# Design review: a minibinder against a relaxase/mobilization nuclease domain

The starting design is a 64-residue minibinder that lays a strand and a helix against its target, a relaxase/mobilization nuclease domain-containing protein from Gammaproteobacteria.

Target sequence: MIVKFHARGKGGGSGPVDYLLGRERNREGATVLQGNPEEVRELIDATPFAKKYTSGVLSFTEKELPPGGREKVMASFERVLMPGLEKNQYSILWVEHQDKGRLELNFVIPNMELQTGKRLQPYYDRAD

Starting design: QDEYILEYEIKIKGDIATIRTKGKKESKFLSDKVLVIFFTSVIEVINTSRKKKGKKPITLNLNN

This is the structural model for those sequences.
Amino acid sequence: MIVKFHARGKGGGSGPVDYLLGRERNREGATVLQGNPEEVRELIDATPFAKKYTSGVLSFTEKELPPGGREKVMASFERVLMPGLEKNQYSILWVEHQDKGRLELNFVIPNMELQTGKRLQPYYDRAD
Amino acid sequence: QDEYILEYEIKIKGDIATIRTKGKKESKFLSDKVLVIFFTSVIEVINTSRKKKGKKPITLNLNN
């Protein structure tokens, strides 16, 4: 199992959302697990900072997880990236891709803390 | 686009899992304590599936 982080996104929200789901939201093999694609796109577009979003993937060698396993992994990951934040303080989109029997859980997070409008930099503040 | 950044890998050899971190030095990493918390949760999910298949559970090796 590998966790990969992309470089923080500097472009508009349609880039990552259209990639994950297709422009018409009909990409084959893609399933929204949590979050709202249009909400995330709008929040990224509204982000006043140069680095507008954080994204990456959890890539498993397993082709499936037991029932509730995706939700547990996603919840644990959010706790690690946004420690001390409640769900109403951040927005996240989770999209599953199936690729050659591998499970991929893709995430996109607007770099905005939703209660204050201040910058959110997942994992960056932790490392510094 | 600066695509490459950080990778956190859990490597499984036999029934032993180890954590490997790979990324740019200027990139900031999660602490070892935080990584252990996350990957422990992942291993629990995987071990649920392994138990149903009669496989020995994976153990996380925290040595260095």

The binder's first strand pairs with the target's N-terminal strand: binder L6, Y8 and I10 form backbone hydrogen bonds with target F5, V3 and M1, respectively. The binder's helix covers target M1 and V3 and runs along the target helix bearing K72, V73, S76 and V80.

Every structure and effect described here comes from computational prediction, not from measurement. Mutations always refer to the binder, and each trial is compared with the baseline, the best design up to that point.

## Trial 1: F38L

Binder F38 projects from the helix into a mostly nonpolar patch formed by target M1, V3, L58, V73, S76, F77 and V80. Replacing it with leucine is predicted to be strongly deleterious. The binder can no longer be placed reliably, so there are no new contacts to read. Leucine is hydrophobic but probably too small to span this patch.

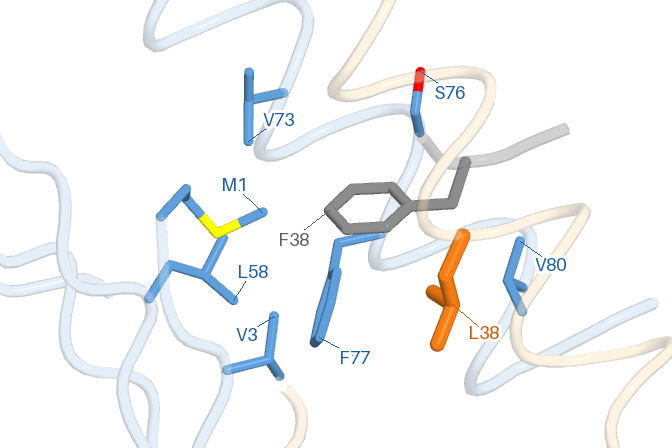
F38L beside target M1, V3, L58, V73, S76, F77 and V80, with the old side chain gray, the new one orange and target residues blue. Throughout, dashed lines are the polar contacts of just the one model drawn; only those that persist from model to model count as bonds in the text.

## Trial 2: F38N

Asparagine puts a polar amide where the same ring bridges the target's strands and helix. The mutation is predicted to be severely deleterious, and the binder's placement is again uncertain. A short polar group likely neither fills the space nor finds enough hydrogen-bond partners there. F38 stays.

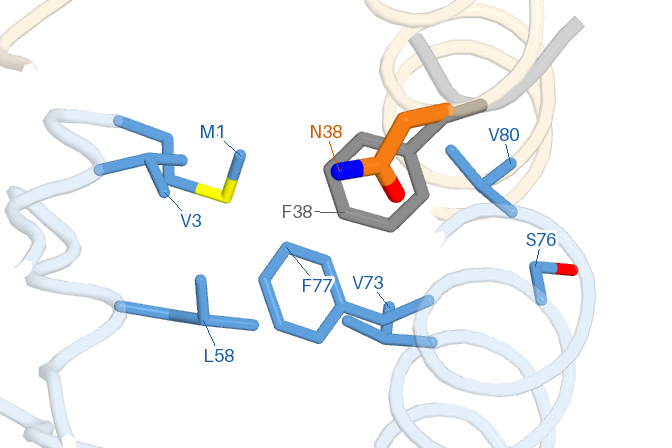
F38N with target M1, V3, L58, V73, S76, F77 and V80.

## Trial 3: L6E+T48I

Binder L6 pairs through its backbone with target F5, while T48, late in the binder's helix, rests against target P66. Together the mutations are predicted to be beneficial, and both enter the baseline. E6 and I48 keep the same partners. Isoleucine may suit the nonpolar proline ring better than threonine does, but neither mutation can be credited separately.

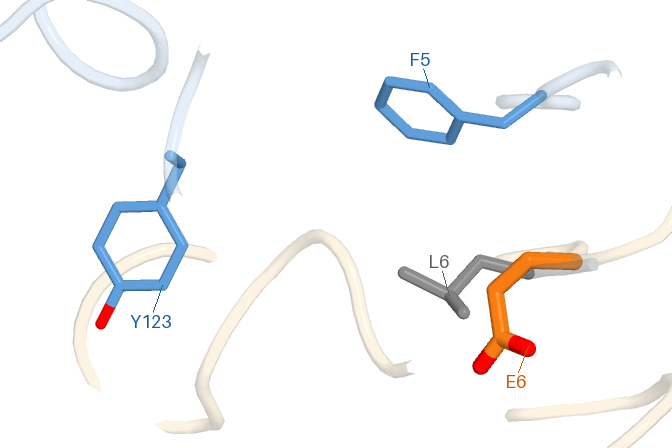
L6E with target F5 and Y123.

## Trial 4: Y8V+K28H

In the baseline, binder Y8 pairs with target V3 and lays its ring against target V3 and F5; binder loop residue K28 only grazes target D125. This combination is predicted to be deleterious and is dropped.

V8 keeps the backbone pairing but loses the packing, and H28 gains a backbone hydrogen bond with target R126. Binder I5 also loses target H6, and binder F38 loses target V3. The missing ring is a plausible cause, though H28 may contribute.

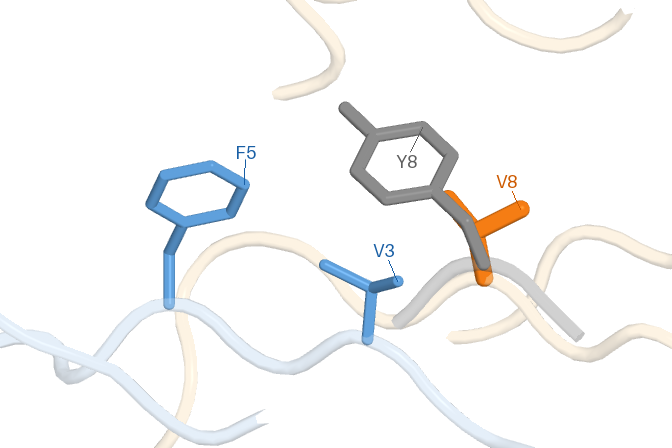
Y8V with target V3 and F5.

## Trial 5: V34K

Near the start of the binder's helix, V34 touches target V80 and Y123. Lysine here is predicted to be beneficial and is carried forward. K34 still lies against target V80, hydrogen-bonds to its backbone and forms a salt bridge with target D128. Binder L30 also settles onto target V80 and L81. Lysine's aliphatic stem probably preserves nonpolar contact while its amine reaches polar partners.

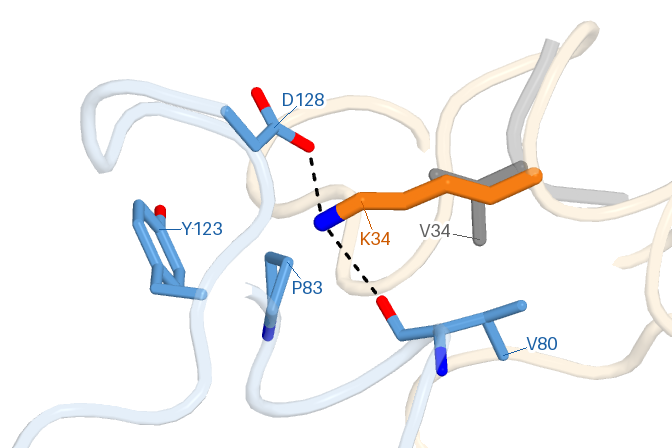
V34K among target V80, P83, Y123 and D128.

## Trial 6: S41D

Binder S41, in the middle of the helix, hydrogen-bonds to target S76. The change to aspartate is predicted to be beneficial, so D41 joins the baseline. It keeps that bond, packs against the same serine and adds a salt bridge with target R79; binder E7 also gains contact with target I2. The added charge pairing is the likeliest explanation.

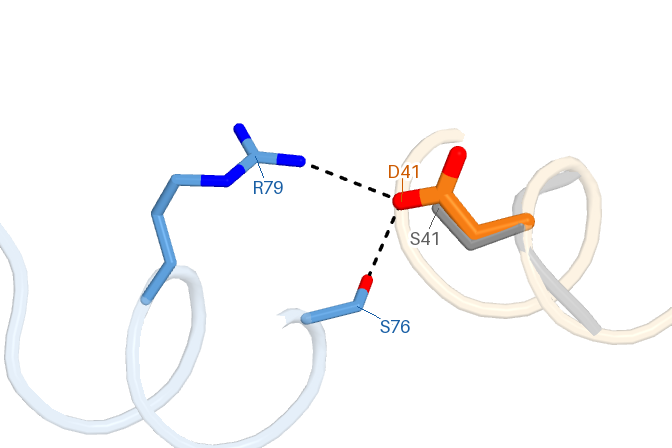
S41D with target S76 and R79.

## Trial 7: F39H

From the binder's helix, F39 covers target M1 and V3. Histidine in its place is predicted to be strongly deleterious. H39 only brushes those residues, and binder E7 loses target I2, although binder K34 gains packing against target D128. A smaller, more polar ring appears to be a poor cover for methionine and valine, and the baseline keeps F39.

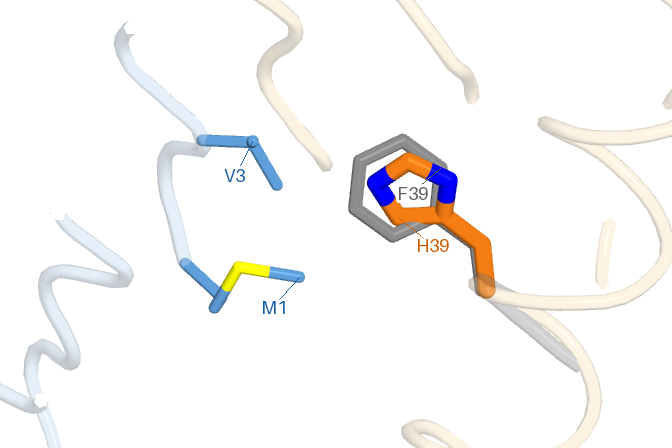
F39H with target M1 and V3.

## Trial 8: Y4H+E26I

Both positions lie in binder loops: Y4 contacts target K4, F5, H6 and V57, whereas E26 has no consistent partner on the target. The pair is predicted to be deleterious and is not kept. H4 makes only glancing contact with target F5, H6 and A7, while binder E7 gains a salt bridge with target K4. Lost tyrosine packing may be responsible, but an effect of I26 cannot be excluded.

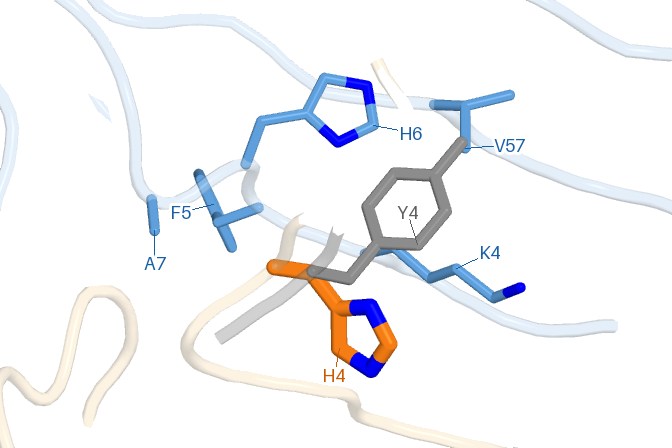
Y4H with target K4, F5, H6, A7 and V57.

## Trial 9: K28R

Binder K28 sits in a loop, just within reach of target Y123 and Y124. Arginine is predicted to be neutral, leaving the baseline unchanged. R28 only skims target Y123. Exchanging one long, positive side chain for another seems to matter little at the interface's edge.

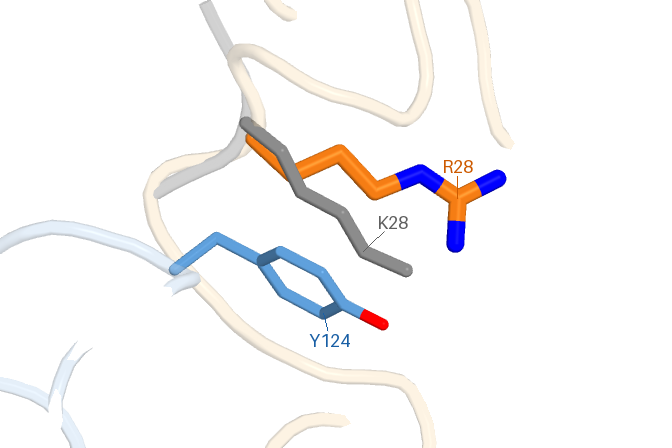
K28R near target Y124.

## Trial 10: F29D+F38A

Binder loop residue F29 lies against target F5, R8 and T54, and binder F38 fills the patch between target V3 and F77. Removing both rings is predicted to be highly deleterious, and neither mutation is retained.

D29 has no lasting target contact, and A38 reaches only target F77 and V80. The binder shifts: its L35, F39 and V42 pick up target F5, F77 and F60, respectively, while its Y4 leaves target K4, F5 and H6. The earlier trials at position 38 make F38A a likely contributor, though its share is unknown.

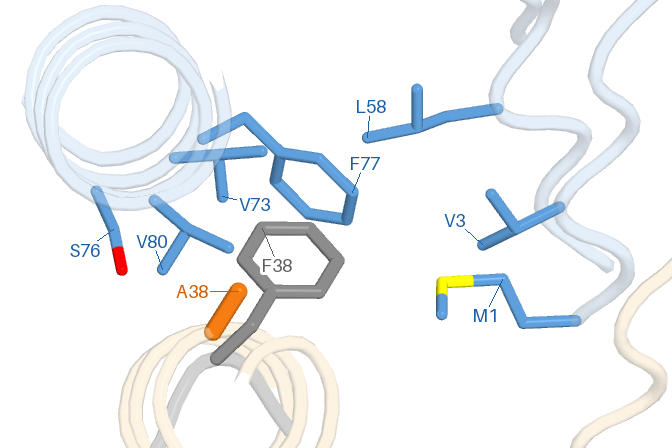
F38A with target M1, V3, L58, V73, S76, F77 and V80.

## Trial 11: F29D

Here aspartate replaces the ring that touches target F5, R8 and T54, with binder F38 intact. Alone, this mutation is predicted to be deleterious, though less so than the preceding pair. Of those partners, D29 retains only target F5. Binder L30 loses target V80, while binder K34 regains a hydrogen bond to that residue's backbone. A short carboxylate probably cannot replace the ring's broad surface, so F29 stays.

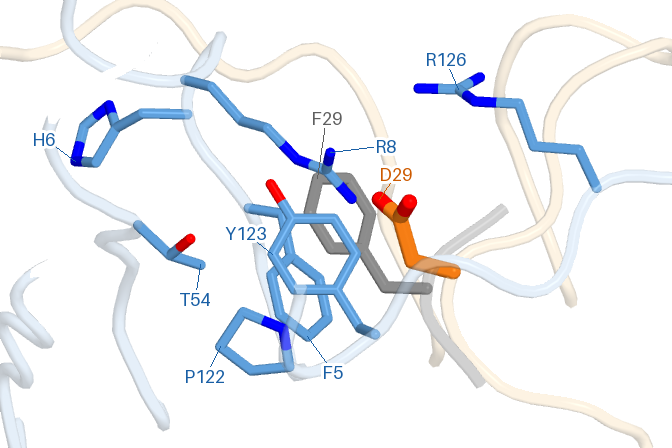
F29D with nearby target residues including F5, R8 and T54.

## Trial 12: F29Y+F38I

This trial adds a hydroxyl to the binder ring facing target F5, R8 and T54, and puts isoleucine into the nonpolar patch occupied by binder F38. The result is predicted to be strongly deleterious, and the baseline stands.

Y29 contacts target F5, T54 and Y123. I38 holds only target S76 and F77, no longer reaching the target's strands. Binder E7 loses target I2, and binder L30 loses target V80 and L81. The outcome fits a need for a large ring at 38, without isolating it.

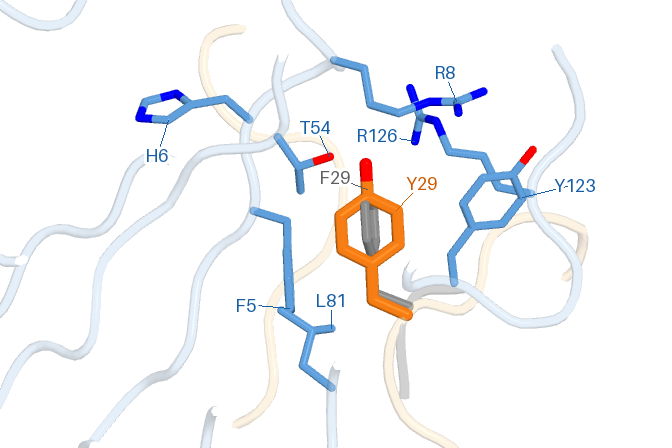
F29Y with target residues including F5, R8, T54, L81 and Y123.

## Trial 13: F29V

Valine offers a small, branched hydrophobe where binder F29 meets target F5, R8 and T54. It is predicted to be deleterious and is set aside. V29 touches target F5 and Y123 but neither of the other former partners. Binder Y4 and E7 lose target V57 and I2, respectively, though binder K34 gains a salt bridge with target D125. Hydrophobicity alone seems insufficient at 29.

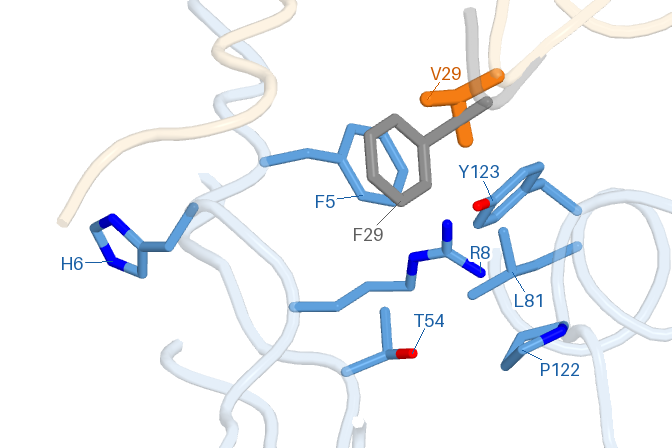
F29V with target residues including F5, R8, T54 and Y123.

## Trial 14: I46L

On the binder's helix, I46 leans against target loop residue E62. The swap to leucine is predicted to be neutral, and the baseline does not change. L46 keeps that contact, while the salt bridge from binder E44 to target K72 disappears. The two isomers apparently serve about equally well in this setting.

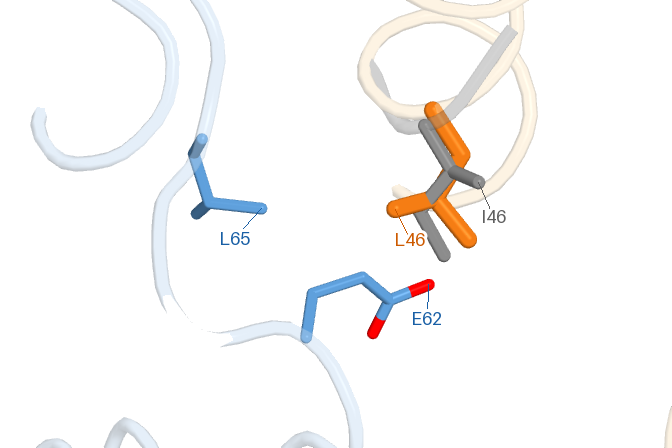
I46L with target E62 and L65.

## Trial 15: I10L+I46L

Binder strand residue I10 both pairs with and packs against target M1, and binder I46 touches target E62. Leucine at both positions is predicted to be beneficial, making this the new baseline. Both keep their contacts, while binder E7 loses target I2 and binder V42 loses target V73. Since I46L alone makes little difference, the gain likely comes from I10L or from the combination. The contacts do not explain it.

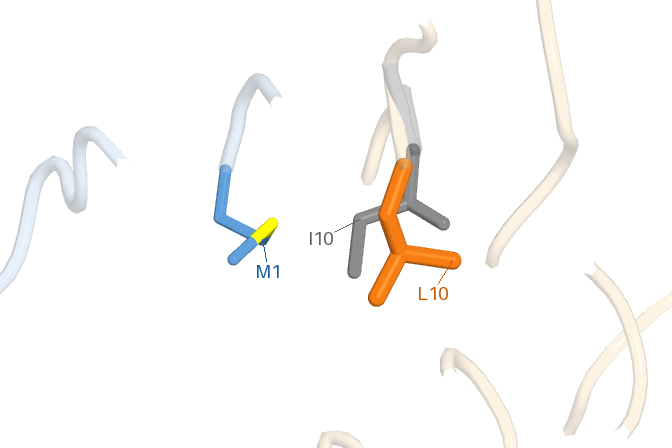
I10L with target M1.

## Trial 16: F29Y

In the updated baseline, binder F29 has target F5 as its only steady partner. Tyrosine is predicted to be neutral and is not adopted. Y29 touches target F5 and Y123, suggesting that the site accommodates a hydroxyl when the ring remains. This also points to F38I as the main liability in trial 12, although the baselines differ.

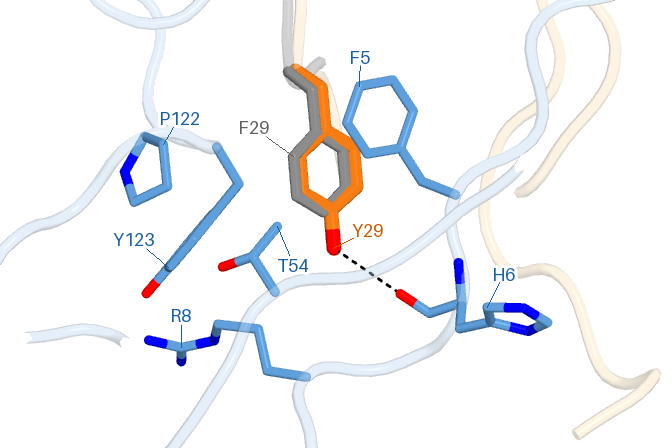
F29Y with target F5, H6, R8, T54, P122 and Y123.

## Trial 17: F29W

Tryptophan enlarges the ring with which binder F29 meets target F5. The effect is predicted to be neutral, so phenylalanine remains. W29 reaches target F5, R8 and Y123 with no evident advantage. Across the variants tried, position 29 appears to prefer an aromatic side chain without much regard to which.

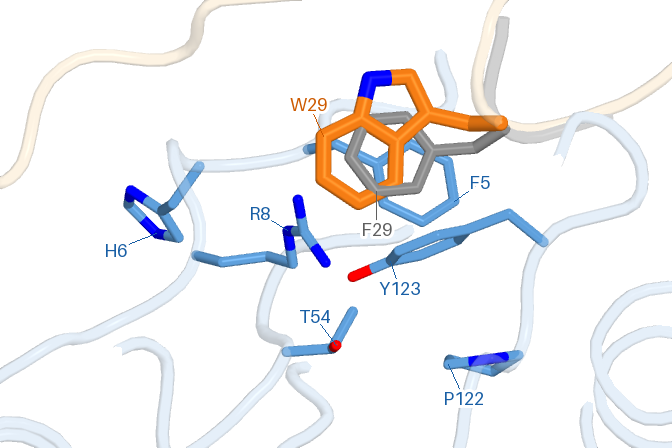
F29W with target F5, H6, R8, T54, P122 and Y123.

## Trial 18: S27K

Binder loop residue S27 makes no persistent contact with the target. Introducing lysine is predicted to be neutral, and the baseline keeps serine. K27 packs against target Y123 and R126 but brings its positive charge close to target R8 and R126. Added contact and charge repulsion may roughly cancel.

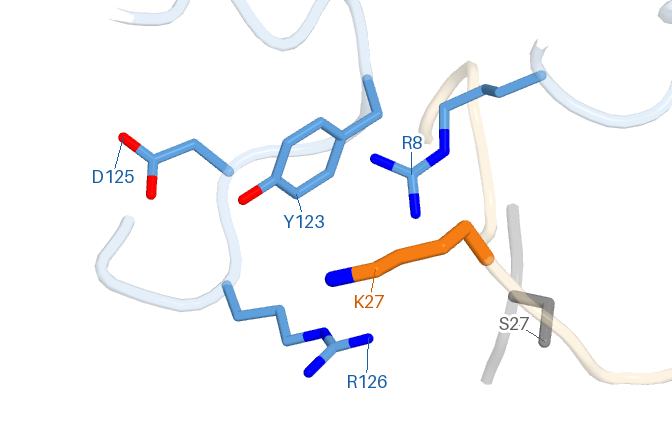
S27K with target R8, Y123, D125 and R126.

## Trial 19: E6M

Binder E6, introduced in trial 3, pairs through its backbone with target F5. Methionine is predicted to be beneficial and is kept. M6 makes the same backbone bond with no new partner, so the contacts leave the gain unexplained. Methionine may simply suit this strand better than glutamate; it is never compared directly with the original leucine.

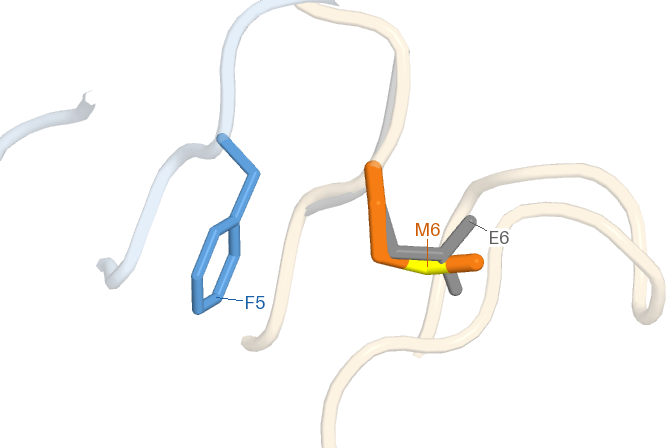
E6M with target F5.

## The design with L6M+I10L+V34K+S41D+I46L+T48I

The variant from trial 19 ranks highest overall. Relative to the starting design, its mutations together are predicted to be strongly beneficial, and its interface is modelled with confidence.

Final sequence: QDEYIMEYELKIKGDIATIRTKGKKESKFLSDKKLVIFFTDVIEVLNISRKKKGKKPITLNLNN

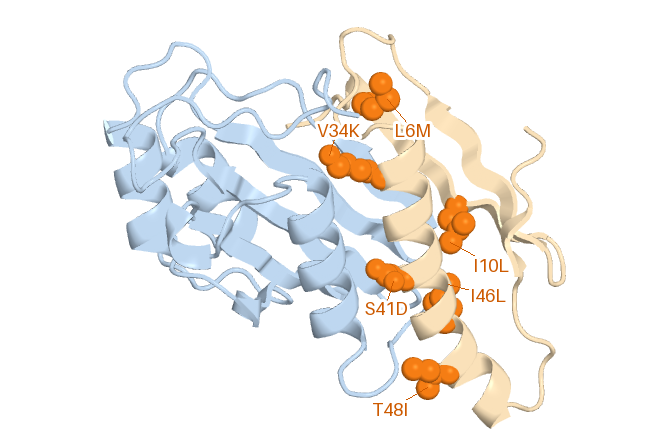
The whole final complex, with the target pale blue, the binder pale orange and side chains that differ from the start as orange spheres.

## What this target wants from a binder

The predictions favor a binder strand paired with target M1, V3 and F5, next to a helix that presents phenylalanines at 38 and 39. Binder F38 bridges the target's strand and helix, and binder F39 covers target M1 and V3. Binder position 29 does best with an aromatic ring, whether F, Y or W. Tyrosines at binder positions 4 and 8 also look worth keeping, though that evidence comes from paired mutations.

Around this core, the predictions favor complementary charges: binder K34 facing target D128, and binder D41 facing target R79 while bonding to target S76. The highest-ranked design also has nonpolar M6, L10, L46 and I48, with less clear structural reasons; of these, only M6 shows a predicted benefit as a single mutation.

The changes to avoid are smaller or more polar side chains at binder positions 38, 39 and 29, and even aliphatic replacements fare poorly at 38 and 29. Basic substitutions at binder positions 27 and 28 offer no predicted gain.